The binder covers a surface of a thioesterase superfamily protein from Oscillospiraceae where an exposed β-strand runs beside a helix and nearby loops. The structures and the effects on binding described here are all computed predictions, not measurements.

Target sequence: MKLRPYSRRVYYYETDKMGIVHHSNYIRWFEEARVDLIEQAGLPFQLVEEEGLMTPVLSAECEYKLPFKFGDVFIVKAYIPDFGGARFSVTYEVYDQAGNLHCTGKTTHCFVDMDMRPVRIKKTHPHVYEVYDEICRSTEELYDE

Starting binder: GLRFRARQREPGGPIEAEFVDDDRGEIVPIVARSPEELKEAMLRLTPEQRRILIAALRFMPVPDRDELVAELEELAR

The two are predicted to dock like this:
Amino acid sequence: MKLRPYSRRVYYYETDKMGIVHHSNYIRWFEEARVDLIEQAGLPFQLVEEEGLMTPVLSAECEYKLPFKFGDVFIVKAYIPDFGGARFSVTYEVYDQAGNLHCTGKTTHCFVDMDMRPVRIKKTHPHVYEVYDEICRSTEELYDE
Amino acid sequence: GLRFRARQREPGGPIEAEFVDDDRGEIVPIVARSPEELKEAMLRLTPEQRRILIAALRFMPVPDRDELVAELEELAR
């Protein structure tokens, strides 16, 4: 699988008066990258929700290394190193355009129905299962670098 | 560097969080079983830490999430 990392320019509202990106925005960037990864792999988020499936965040971790500033471009490489049909993990590496690592992160998720009840998707949503499983199996070749 | 962690073992459960500032040797643990405990924990956090925790809570399956987040944002002003 050969995907593109998620990338965009920092927005003005993400920065303080000195132009420094507040650390809270990295968690938002993780979501943007996660959604983008899964959509590129063939599974638009709206389609999953229409089938009555949600993937809430059970945990989030961040390590902040270098700051971003207004006008910078960030690049997020997101991976799914662990997937078991009921839960999955996503890891994130956030780079600048020069290749410096600015932040690392991890989120964990479960699959739930619209009543927030746990769902094991292998039998109930096999097409969703196959997409997540393929992303997981493709980790070492996920991005074309 | 600064490290942050937030966790809920299952949807709707207690929130466990932690900020670690390696440069200052500071660890700030949080365990909150209710909205009131979470509001109390916010008072012990820096403005930066409050914003990070609130950002994570927006994606977590906490009870009455939108209302709780709005209250926490007001408290953090």

The binder's first strand pairs with the target strand spanning Leu58 to Tyr64. Its second helix lies against the target's His22, His23, Ser24 and Ile27 and ends with binder Phe59 near target Glu31 and Val57. Each round edits the baseline, the best design so far, and is compared with it.

## Round 1: positions 3 and 6

Histidine in place of Arg3, with valine in place of Ala6, is predicted to be strongly deleterious. In the baseline's first strand, Arg3 rests against the target's Glu63 and Ala6 pairs with the backbone of target Ala60. The variant cannot be placed reliably on the target, so its contacts offer no explanation, and neither edit can be singled out.

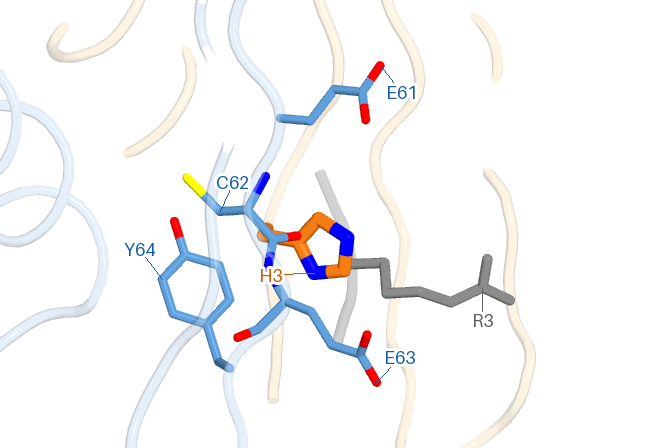
Histidine in place of Arg3, overlaid on the baseline pose near target Glu61 to Tyr64, with the old side chain gray, the new one orange and target residues blue. Here and below, any dashes link polar atoms that lie close in one sampled model; the text counts only contacts that most of the models share.

## Round 2: positions 52 and 55

Glutamine in place of Ile52 and isoleucine in place of Ala55, both in the second helix, are together predicted to be strongly deleterious. Position 52 trades packing on the target's His23 for contact with Ser24 and hydrogen bonds to the Ser24 backbone and Tyr64. Ile55 keeps alanine's contact with target Ser24 and reaches Arg28. Elsewhere, binder Leu2 gains target His23, but binder Met60 leaves target Val57, and binder Arg58 approaches the like-charged target Arg28. The new hydrogen bonds apparently fail to offset these disturbances.

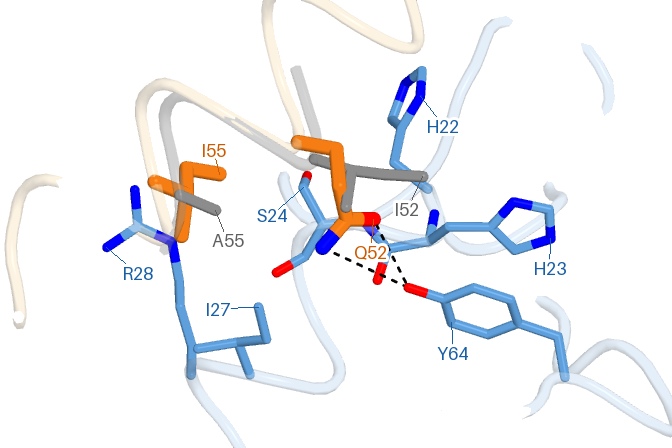
Glutamine in place of Ile52 and isoleucine in place of Ala55, with target His23, Ser24, Arg28 and Tyr64.

## Round 3: positions 11 and 52

For arginine in place of Pro11 combined with alanine in place of Ile52, the prediction is strongly deleterious. The baseline's loop residue Pro11 sits on target Leu58, and its Ile52 on target His23. Removing both nonpolar side chains could plausibly loosen the interface, but the variant's placement is too uncertain to tell.

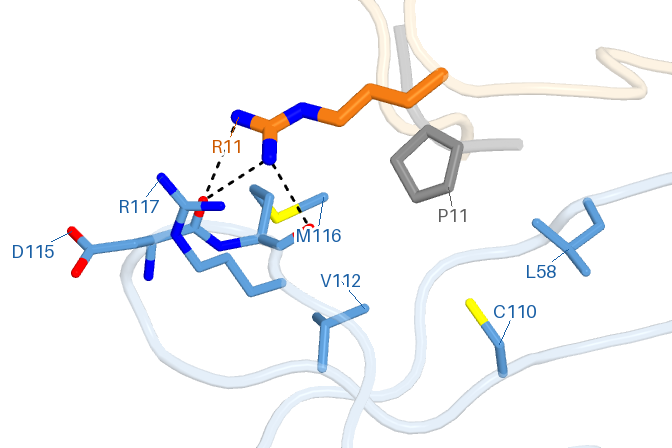
Arginine in place of Pro11, near target Leu58, Cys110 and Met116.

## Round 4: position 59

Tyrosine in place of Phe59 is predicted to be beneficial. At the end of the second helix, the ring still packs against the target's Ile27, Glu31 and Val57, and the backbone hydrogen bond to Val57 persists. The added hydroxyl bonds to target Glu31, which probably outweighs the loss of packing on target Arg28 and between binder Arg51 and target His22. Tyrosine suits a site that mixes nonpolar side chains with a carboxylate, and this variant becomes the baseline.

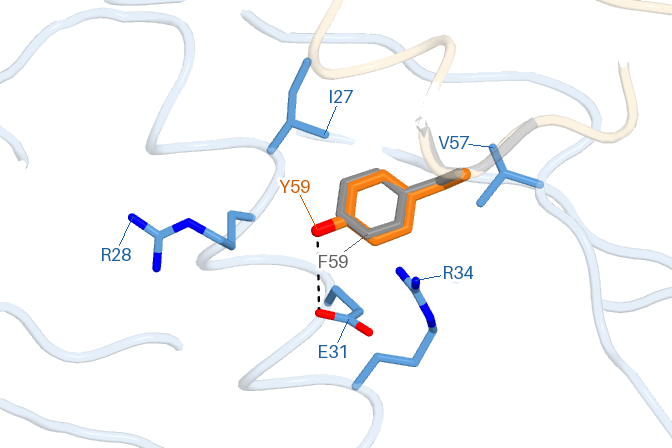
Tyrosine in place of Phe59, with target Ile27, Arg28, Glu31 and Val57.

## Round 5: position 4

Threonine in place of Phe4 has a deleterious predicted effect. Phenylalanine reaches from the binder's strand to Ile27 on the target helix. Threonine keeps the backbone pairing with target Cys62 but leaves Ile27, instead touching and hydrogen bonding to target Tyr64, which binder Ile52 no longer contacts. Binder Arg51 regains target His22, yet these polar contacts seem a poor exchange for a large hydrophobic ring.

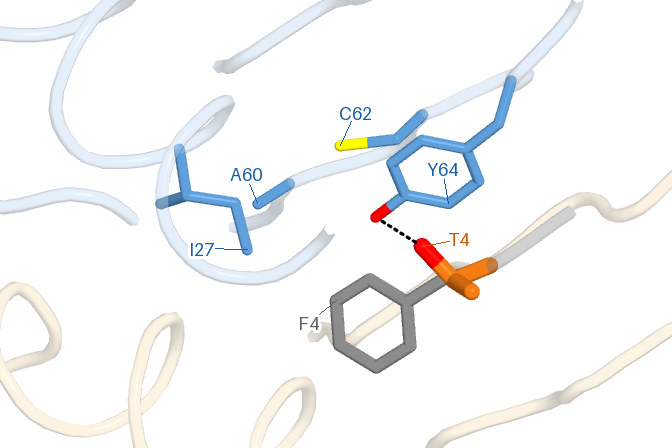
Threonine in place of Phe4, with target Ile27, Cys62 and Tyr64.

## Round 6: position 4

With valine in place of Phe4, the effect is predicted to be strongly deleterious. Valine pairs with and packs against the target's Cys62 but falls short of Ile27, while binder Arg51 again recovers target His22. A hydrophobic, strand-favoring residue thus appears insufficient, perhaps because it leaves space unfilled.

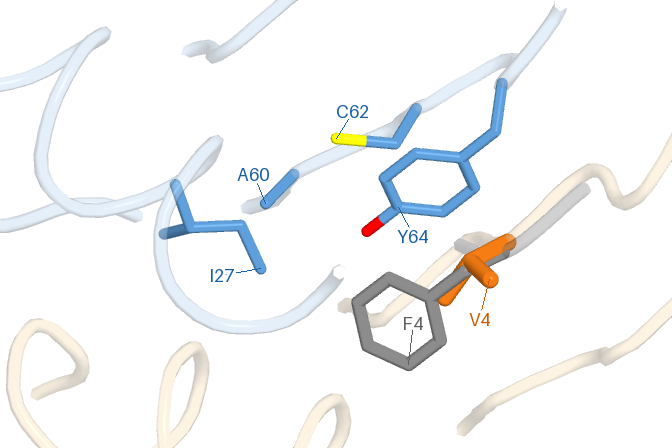
Valine in place of Phe4, with target Ile27, Ala60 and Cys62.

## Round 7: position 4

Methionine in place of Phe4 is predicted to be deleterious. It preserves both the packing on target Ile27 and the pairing with Cys62, and binder Arg51 gains contact with target His22. The contacts do not explain the decline, although a flexible chain may fill this space less well than a rigid ring.

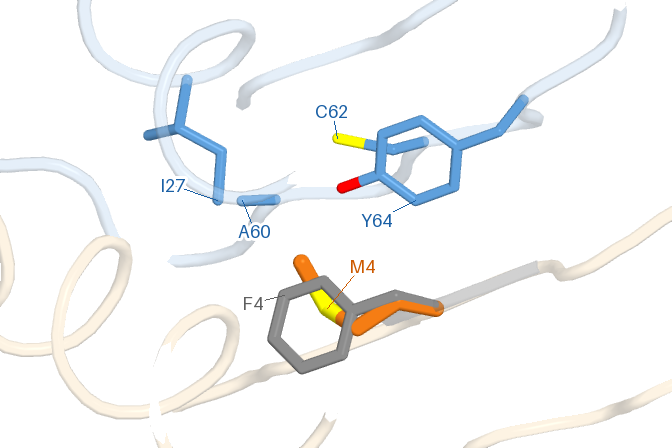
Methionine in place of Phe4, with target Ile27, Cys62 and Tyr64.

## Round 8: positions 4 and 9

Alanine in place of Phe4, together with glycine in place of Arg9, is predicted to be strongly deleterious, and no dependable arrangement of the complex emerges. Alanine removes the ring that meets target Ile27. Glycine may loosen the loop whose backbone bonds to target Arg87. The result fits the other edits of Phe4, but the two effects cannot be separated.

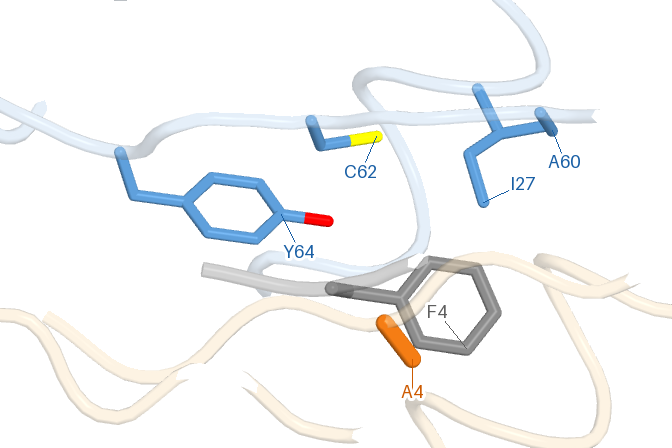
Alanine in place of Phe4, overlaid on the baseline pose near target Ile27, Cys62 and Tyr64.

## Round 9: position 11

The prediction for tryptophan in place of Pro11 is deleterious. Where proline rests on target Leu58, the indole lies against Pro56, Val112 and Met116. Binder Arg9 loses its backbone bond to target Arg87, and binder Pro61 loses target Met116, suggesting that the bulky ring gains its contacts by displacing existing ones.

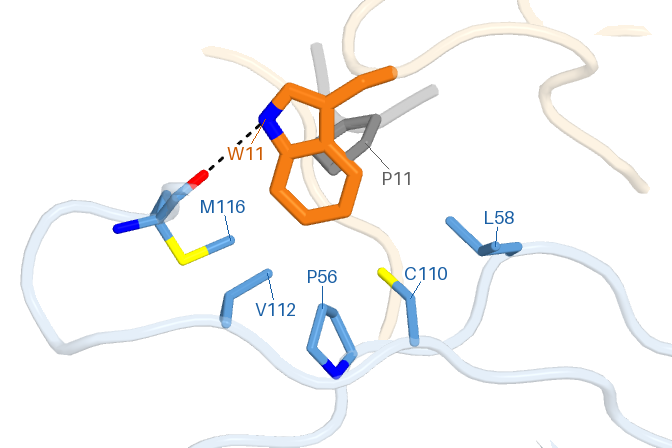
Tryptophan in place of Pro11, with target Pro56, Leu58, Val112 and Met116.

## Round 10: positions 2 and 52

Arginine in place of Leu2, paired with alanine in place of Ile52, is predicted to be deleterious. Arg2 retains the backbone bond to target Tyr64 but not leucine's packing against it. Ile52 contacts the target's His23, Ser24 and Tyr64 in this baseline, whereas alanine only grazes Ser24. Both edits strip nonpolar cover from the same patch, and either could be responsible.

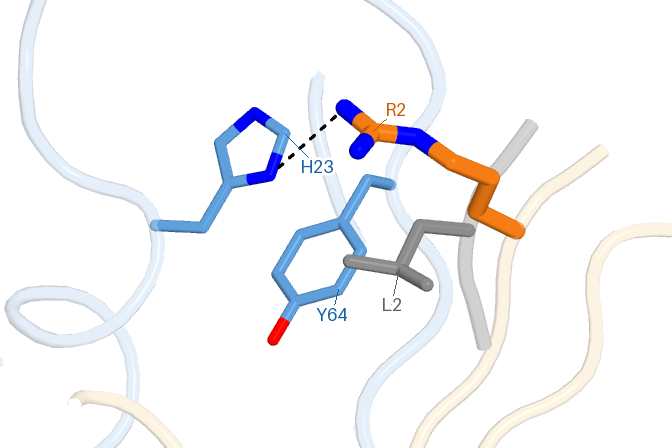
Arginine in place of Leu2, with target His23 and Tyr64.

## Round 11: positions 2 and 8

Phenylalanine in place of Leu2 and methionine in place of Gln8 are jointly predicted to be beneficial. Phe2 keeps leucine's packing and backbone bond with target Tyr64 and extends to His23, setting an aromatic ring against two others. Met8, like glutamine, pairs with the backbone of target Leu58. The new contact belongs to Phe2, but neither edit is tested alone, so the credit stays with the pair. Both enter the baseline.

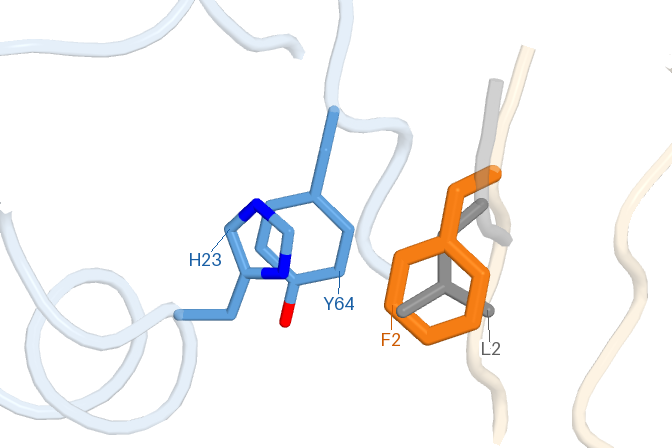
Phenylalanine in place of Leu2, with target His23 and Tyr64.

## Round 12: position 56

Asparagine in place of Ala56 is predicted to be neutral. This helix position goes from brushing the target's Ile27 to packing against it, and binder Arg51 gains target His22. Meanwhile, binder Phe4 loses target Ile27, and binder Glu48 stops packing on target His23. Gains and losses appear to cancel, and the baseline keeps alanine.

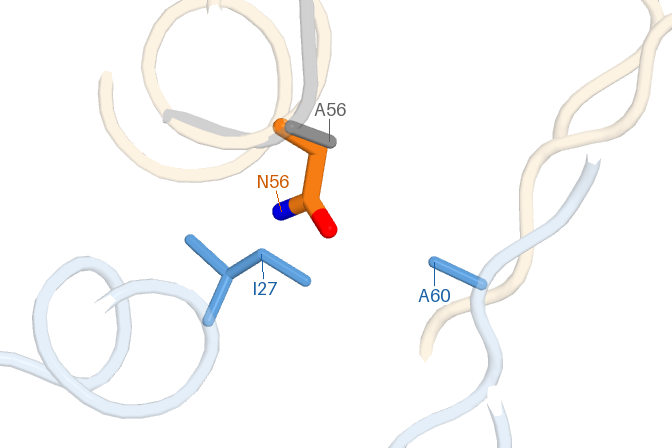
Asparagine in place of Ala56, with target Ile27 and Ala60.

## Round 13: position 59

A deleterious effect is predicted for tryptophan in place of Tyr59. The indole preserves tyrosine's contacts, including the hydrogen bond to target Glu31, and adds target Thr107, while binder Arg51 bonds to target His22. However, binder Ala55 leaves target Ser24, and binder Arg58 nears the positive target Arg28. The larger ring may shift the helix unfavorably.

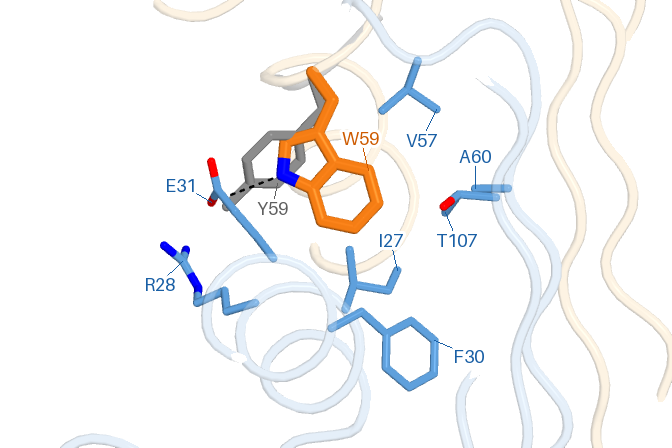
Tryptophan in place of Tyr59, with target Ile27, Glu31, Val57 and Thr107.

## Round 14: position 6

Tyrosine in place of Ala6 is predicted to be deleterious. It keeps the strand pairing with target Ala60, adds packing along Leu58, Ser59 and Ala60, and hydrogen bonds to the backbone of Val57. Binder Met60 loses its contact with target Val57, so the ring may be crowding an occupied space.

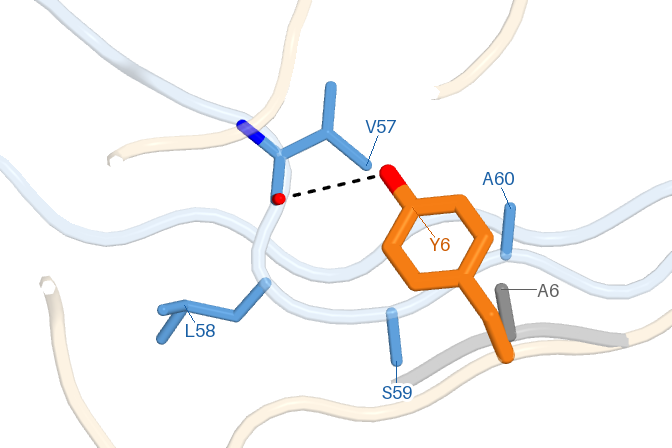
Tyrosine in place of Ala6, with target Val57 to Ala60.

## Round 15: position 56

For leucine in place of Ala56, the predicted effect is neutral. Alanine only skims target Ile27, whereas leucine packs on target Ala60, and binder Phe4 gains the target's Ala60, Cys62 and Tyr64. It is unclear why the extra packing brings no advantage. Alanine stays in the baseline.

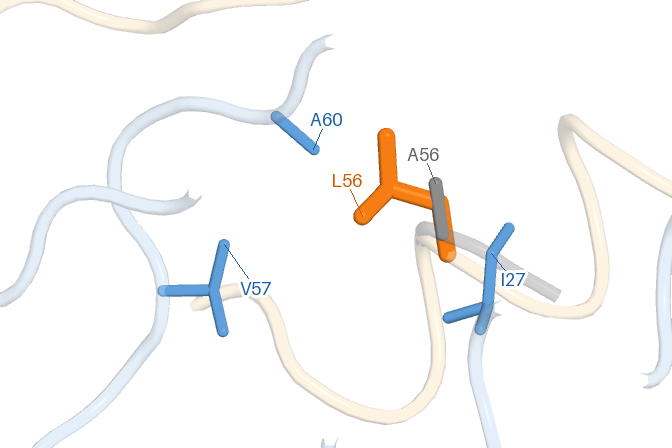
Leucine in place of Ala56, with target Ile27, Val57 and Ala60.

## Round 16: positions 3 and 51

Glutamate in place of Arg3 and lysine in place of Arg51 are together predicted to be deleterious. Glu3 still lies against the target's Glu63, but now with a like charge. In the helix, Lys51 packs on target His22, which arginine only grazes. Repulsion is a plausible cause, although the pair does not isolate it.

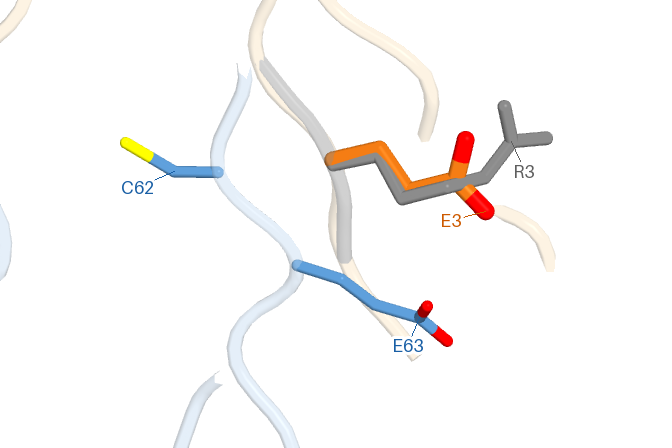
Glutamate in place of Arg3, with target Cys62 and Glu63.

## What the target favors

The best design comes from round 11 and carries Phe2, Met8 and Tyr59. Its modelled interface is confident, and its predicted binding is much better than that of the starting binder.

Final binder: GFRFRARMREPGGPIEAEFVDDDRGEIVPIVARSPEELKEAMLRLTPEQRRILIAALRYMPVPDRDELVAELEELAR

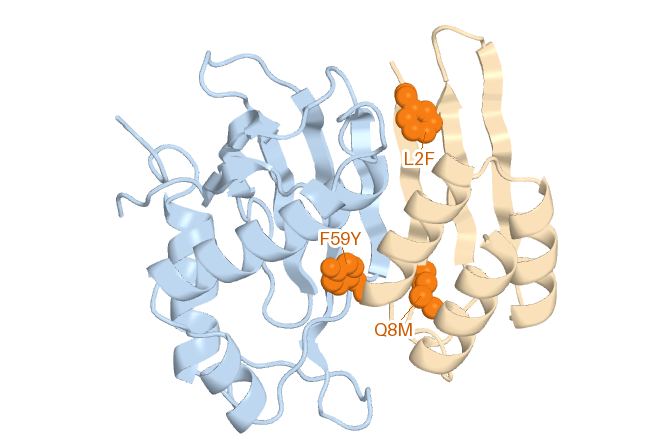
The final complex, with the target pale blue, the binder pale orange and side chains that differ from the start shown as orange spheres.

The predictions favor a binder strand that pairs with the target's Leu58, Ala60, Cys62 and Tyr64, supported by well-fitted aromatic side chains. The clearest preferences are phenylalanine at binder position 4, facing target Ile27, and tyrosine at position 59, bonding to target Glu31. Results from paired edits also support nonpolar cover of target His23 and Tyr64 by binder Phe2 and Ile52, with methionine at position 8. Binder position 6 does better with alanine than tyrosine, and position 11 with proline than tryptophan, while position 56 tolerates asparagine or leucine without gain.

The predictions disfavor smaller or more flexible replacements for binder Phe4, and bulky rings that displace neighboring contacts, including tryptophan at position 59. More tentatively, they argue against negative charge beside target Glu63 and positive charge near target Arg28.